# Shaping a minibinder against an Fe/B12 periplasmic-binding protein

The starting design was a 74-residue minibinder that laid a short strand alongside a strand of its target and rested two helices on a neighbouring helical surface. The target was an Fe/B12 periplasmic-binding domain-containing protein from Bacillaceae, possibly a single domain of it. All structures and binding changes here were computed, not measured.

Target sequence: MWQQLQSLLKRNETASVFIFDRGRRLYVMGYTGLPTSLYHSSGFQPGELVKKIIDAEQGYKEITLDLIPDYAGDRIFLLLPENPLSKLATMELMESPLWHSLPAVKNGHAYLVDAVKWNSSDAFTREKLMGVLPRLLGQSP

Starting binder: MFIINFHADKILTDEEKKLFEYYKSMAEKYEDRIDNSDGDDDDDKELYEKFYEKLDEFADYFIKRYIKKQEKKQ

Binder residues F2, I4 and F6 formed backbone hydrogen bonds with target D114, L112 and A110, while I3 lay against target V113, W118 and L136. The binder's I11, F20, L55, A59 and I63 covered a hydrophobic patch around target L88 and M91. At its edges, salt bridges joined binder K24 to target E92 and binder D60 to target K87.

Each variant carried replacements in the binder and was compared with the current lead, the best design up to that point.

## The loop after the strand and the second helix

The first variant combined F6T and K50F. F6, just past the strand, had touched target M94, W99 and A110, while K50 in the second helix had no lasting target contact. I'd call the pair a big winner for predicted binding. T6 kept the backbone pairing with target A110, added a hydrogen bond to that residue's backbone and lay against target Y111. Nearby, binder A8 and L12 reached target V105 and E95. A small hydroxyl-bearing side chain may have let the loop settle closer, although F50, still off the interface, could also have contributed. Both replacements were carried forward.

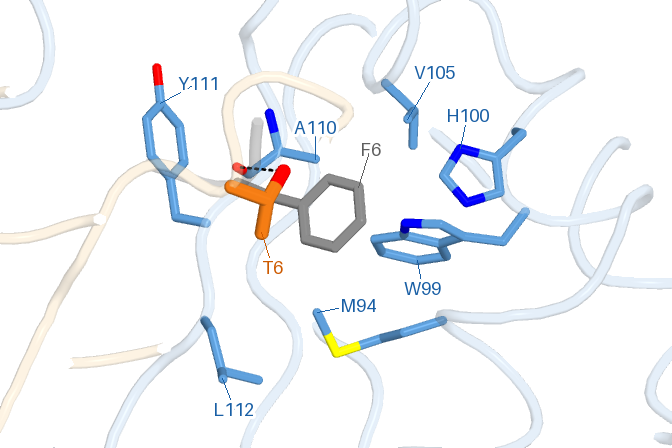
F6T near target M94, W99, A110 and Y111, with the old side chain gray, the new one orange and target residues blue. Dashes in these pictures mark polar contacts in a single prediction; a bond that most other predictions lack is treated as absent in the text.

Next came M1S and A59M. The terminal M1 had contacted target D114 and K117, and A59 in the second helix had sat against target L88 and M91. Predicted affinity fell far below that of the current lead. S1 let go of the target, whereas M59 extended its reach to target P84 and K87. The lost terminal contacts or crowding at position 59 may have outweighed that extra reach.

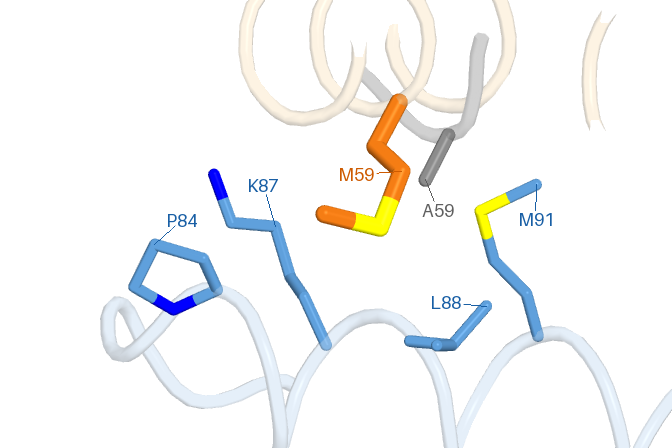
A59M among target P84, K87, L88 and M91.

A8D and D9E changed the loop, where A8 had touched target V105 and D9 had grazed target H100. Swapping them in left an about equally good binder in the prediction. D8 stayed on V105, hydrogen-bonded to H100 and reached target K106, while E9 remained peripheral. Small losses at binder M1 and A59 perhaps offset these gains, and the current lead was kept.

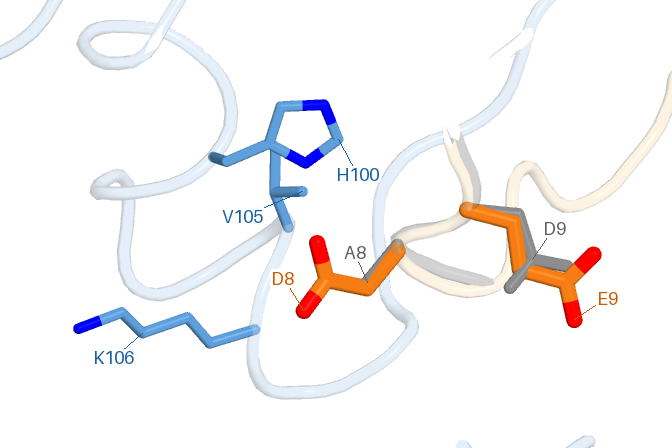
A8D and D9E beside target H100, V105 and K106.

L12H was paired with I63Q. Loop residue L12 had contacted target E95, and I63 in the second helix had nestled against target L80, K87 and M91. The pair seemed to diminish predicted affinity sharply. The binder could not be placed reliably, so its new contacts were unknown. A polar amide was plausibly a poor match for the greasy surroundings of position 63.

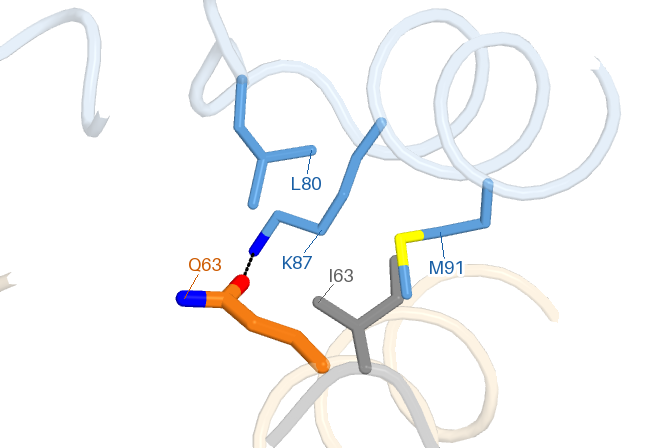
I63Q with target L80, K87 and M91.

## The strand and the neighbouring hydrophobic patch

I4L and A59T altered a strand residue that had paired with target L112 and a helix residue that had faced target L88 and M91. I'd call this combination a heavy loser for modelled binding. No dependable bound arrangement emerged. Isoleucine generally suits strands better than leucine, and alanine suits helices better than threonine, so either replacement could have unsettled the binder.

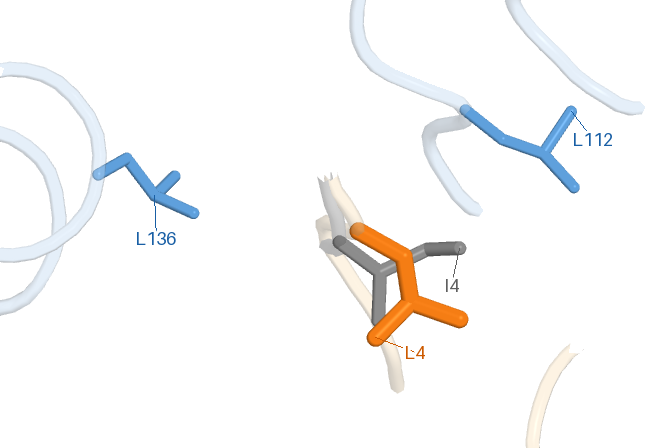
I4L with target L112 and L136.

N5Q came with A8F. Strand residue N5 had hydrogen-bonded to target G108 and Q139 and leaned on Y111, while A8 had touched target V105. The variant's computed affinity stood far below the current lead's. Q5 kept similar partners, but F8 only brushed target H100, and binder I11 lost target M91 and M94. The bulky ring may have displaced the loop.

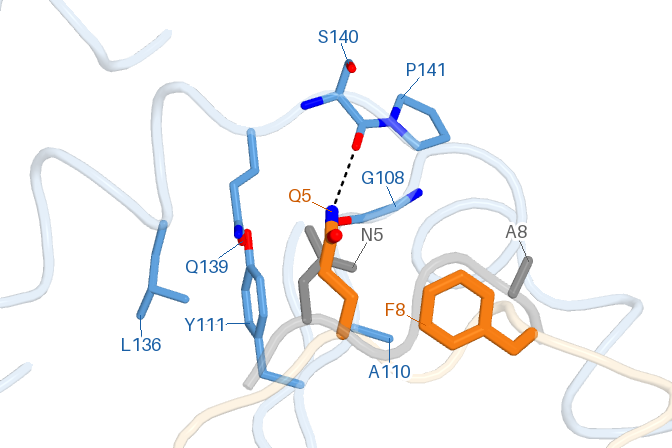
N5Q and A8F, with target G108, Y111, Q139 and S140.

L55F and I63A both lay in the second helix, where L55 had touched target L88 and I63 had covered target L80, K87 and M91. Swapping them in gave a much weaker predicted binder. F55 moved onto target P84 and L85, and A63 scarcely reached L80 and M91. Both changes probably left the hydrophobic patch less well covered.

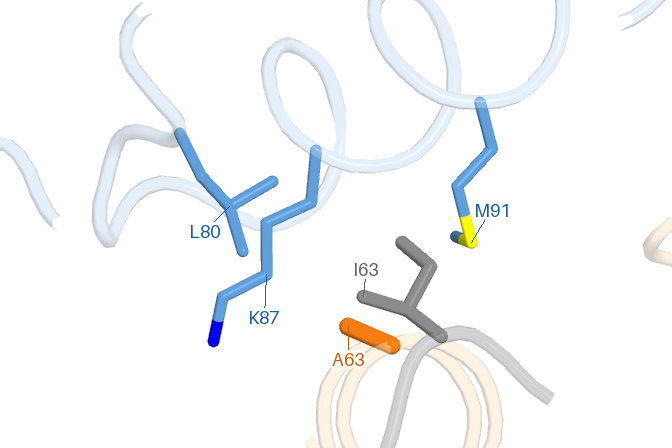
I63A opposite target L80, K87 and M91.

In the variant with F2G and I11P, the old F2 had spanned target L80, L112, V113 and D114. I11 had rested on target M91, M94 and E95, with a backbone hydrogen bond to E95. These replacements appeared to cut computed affinity severely, and no trustworthy complex resulted. Glycine has no side chain to bury and proline has no backbone NH to donate, so both sites may have lost their hold.

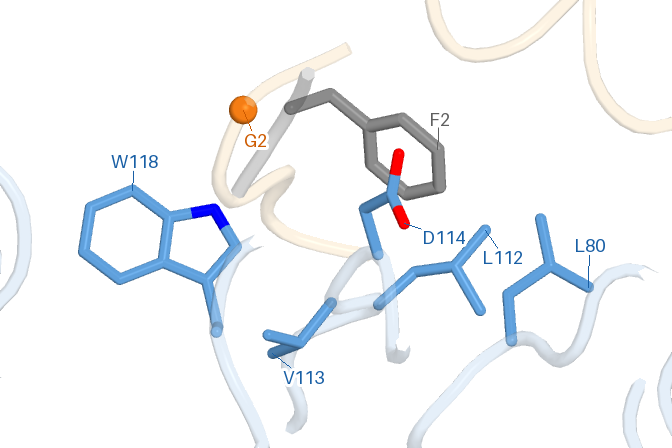
F2G with target L80, L112, V113, D114 and W118.

T6K and A8Y replaced loop residues that had met target A110 and Y111, and target V105, respectively. I'd rate them a major loser for predicted binding. The binder's placement was uncertain, but a loop lying so close to the target may have lacked room for the longer side chains.

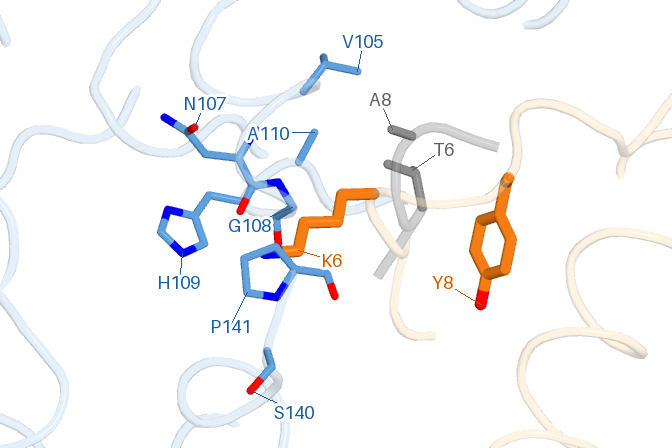
T6K and A8Y laid onto the earlier design's pose, near target V105, G108 and A110.

## The helical face, loop and tail

L55A was combined with Q74N. L55 had touched target L88, and the terminal Q74 had hydrogen-bonded through its backbone to target R135. Predicted affinity was greatly diminished relative to the current lead. A55 still met L88, but N74 lost R135 and only skimmed target Q139, while binder I11 lost target M91. Thinner hydrophobic packing, a looser tail or both could have been responsible.

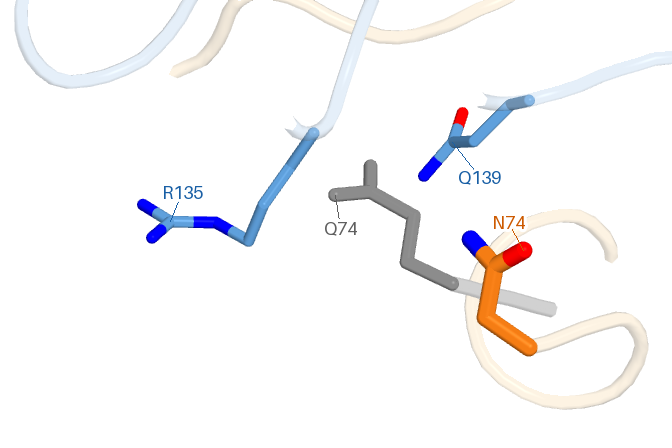
Q74N near target R135 and Q139.

L12N and L55Y replaced leucines that had rested on target E95 and L88, respectively. Introducing them left a weaker binder in the prediction. N12 still touched E95 but lost the backbone hydrogen bond. Y55 kept L88 and added target M91 and a hydrogen bond to E92, yet binder F20 and F58 lost their contacts with L88 and M91. The tyrosine may have gained its place at its neighbours' expense.

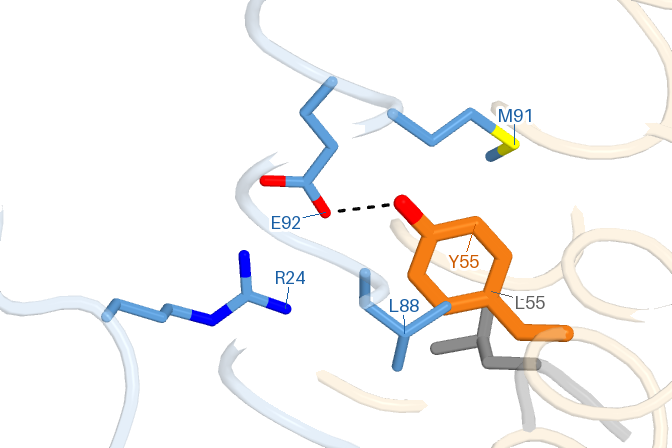
L55Y among target R24, L88, M91 and E92.

N5K accompanied I11N. N5 had engaged target G108, Y111 and Q139, and I11 had covered target M91, M94 and E95. Together they seemed to reduce modelled affinity greatly. K5 traded its G108 hydrogen bond for bonds to the backbone of target Q139 and S140, while N11 merely hydrogen-bonded to E95. The new polar contacts probably could not make up for the lost hydrophobic cover.

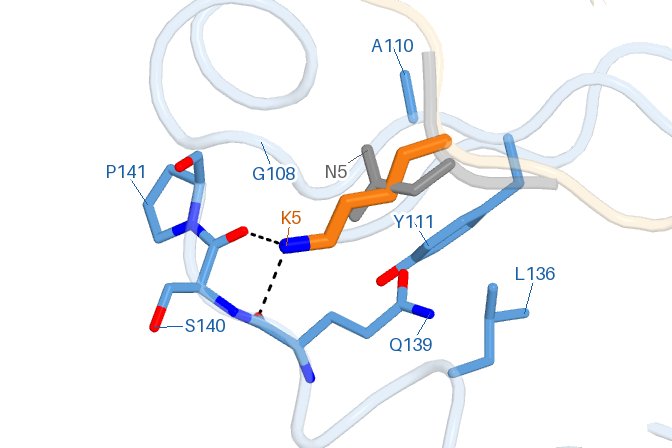
N5K with target G108, Y111, Q139 and S140.

D56P and Q74M changed a helix residue that had touched target P84 and the tail residue that had bonded to target R135. I'd call the pair a winner for predicted binding. P56 touched target L88 as well as P84, and M74 kept the R135 bond while resting on target Q139. Binder I3 and L12 also gained target V132 and M91, although some other contacts lapsed. Nonpolar side chains may have suited both sites, despite proline's tendency to strain helices, but their contributions could not be separated. This variant became the current lead.

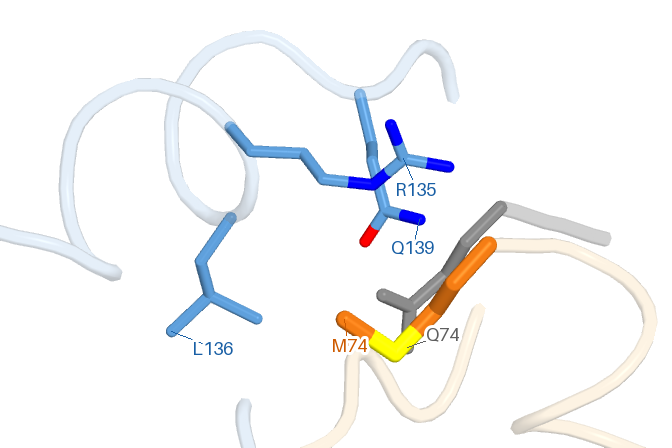
Q74M beside target R135, L136 and Q139.

## The N-terminal strand

M1W and I4Y placed aromatic rings where M1 had touched target K117 and I4 had paired with target L112. Computed affinity ended up far below that of the current lead. No reliable binding geometry was found, perhaps because the rings obstructed the close approach needed for strand pairing.

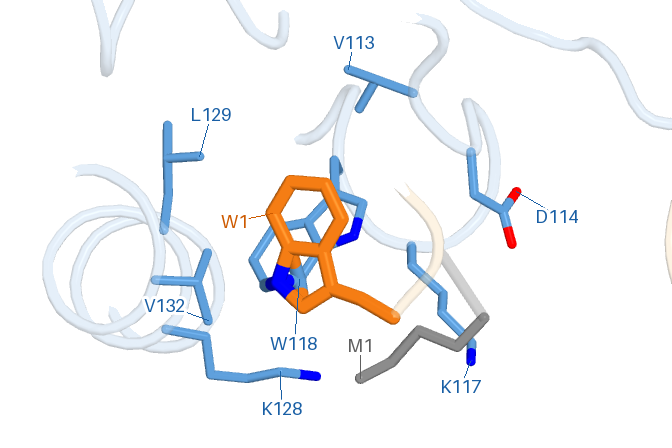
M1W with target D114, K117, W118 and V132.

F2R was tried with A8V. F2 had lain across target L80 and L112 through D114, with backbone bonds to D114 and W118, while A8 had touched target V105. Swapping them in produced a weaker predicted binder. R2 only grazed L112, and V8 made slight contact with target H100 and V105. A charged side chain was probably ill suited to the largely nonpolar site of F2.

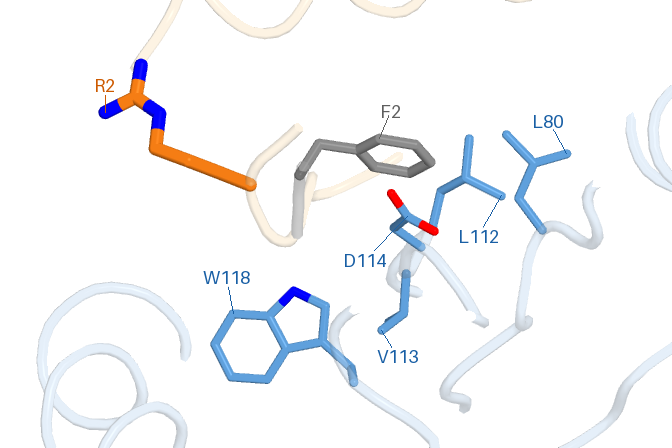
F2R facing target L80, L112, V113, D114 and W118.

F2G and I4L changed the strand residues that had paired with target D114 and L112. They appeared to weaken predicted affinity drastically. The binder shifted, G2 made no lasting contact, and L4 hardly reached target Y111 and L112. Backbone pairing apparently depended on side chains that held the strand in place.

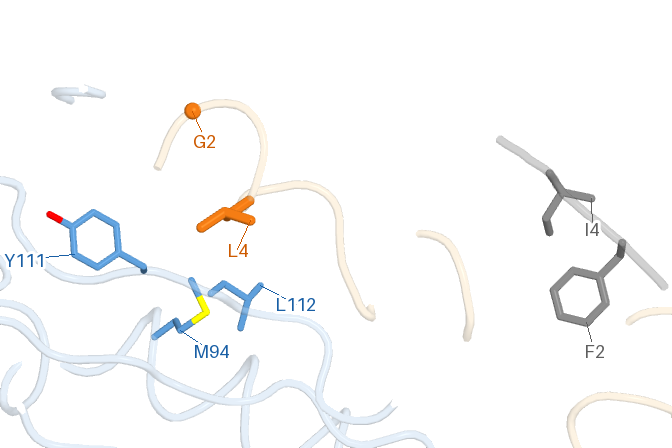
F2G and I4L near target M94, Y111 and L112, with the old binder laid onto the new pose.

## The whole interface

The best design carried F6T, K50F, D56P and Q74M. It was predicted to bind far better than the starting design, with a confidently modelled interface.

Final binder: MFIINTHADKILTDEEKKLFEYYKSMAEKYEDRIDNSDGDDDDDKELYEFFYEKLPEFADYFIKRYIKKQEKKM

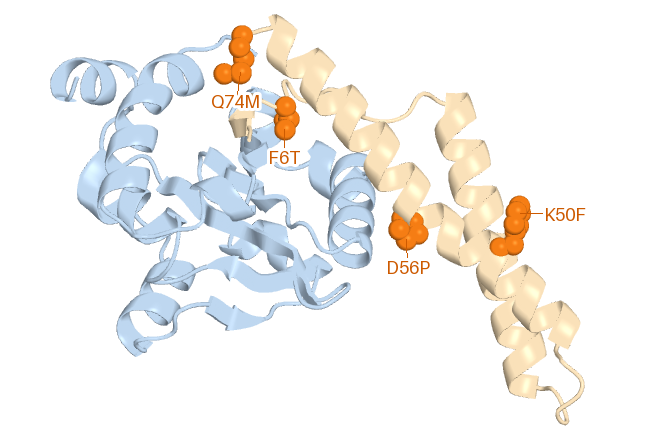
The final complex, with the target pale blue, the binder pale orange and side chains that differ from the start as orange spheres.

Because replacements always came in pairs, preferences at single positions remained inferences. The predictions favored a binder strand paired with target L112 and D114, carrying hydrophobic F2, I3 and I4, followed by a compact polar N5 and T6. In the loop, they favored hydrophobic I11 and L12 near target M91 and E95, and accepted alanine or aspartate at position 8.

Over the target's L88 and M91 patch, the predictions favored close nonpolar packing from the binder: aromatic F20, medium-sized L55 and I63, compact P56 and small A59, flanked by the K24 and D60 salt bridges. Methionine was compatible with both ends of the chain. They disfavored variants that stripped the ring from position 2, altered I4, put polar residues at 11, 12 or 63, resized L55, or added bulk at 59 or an aromatic ring at 8.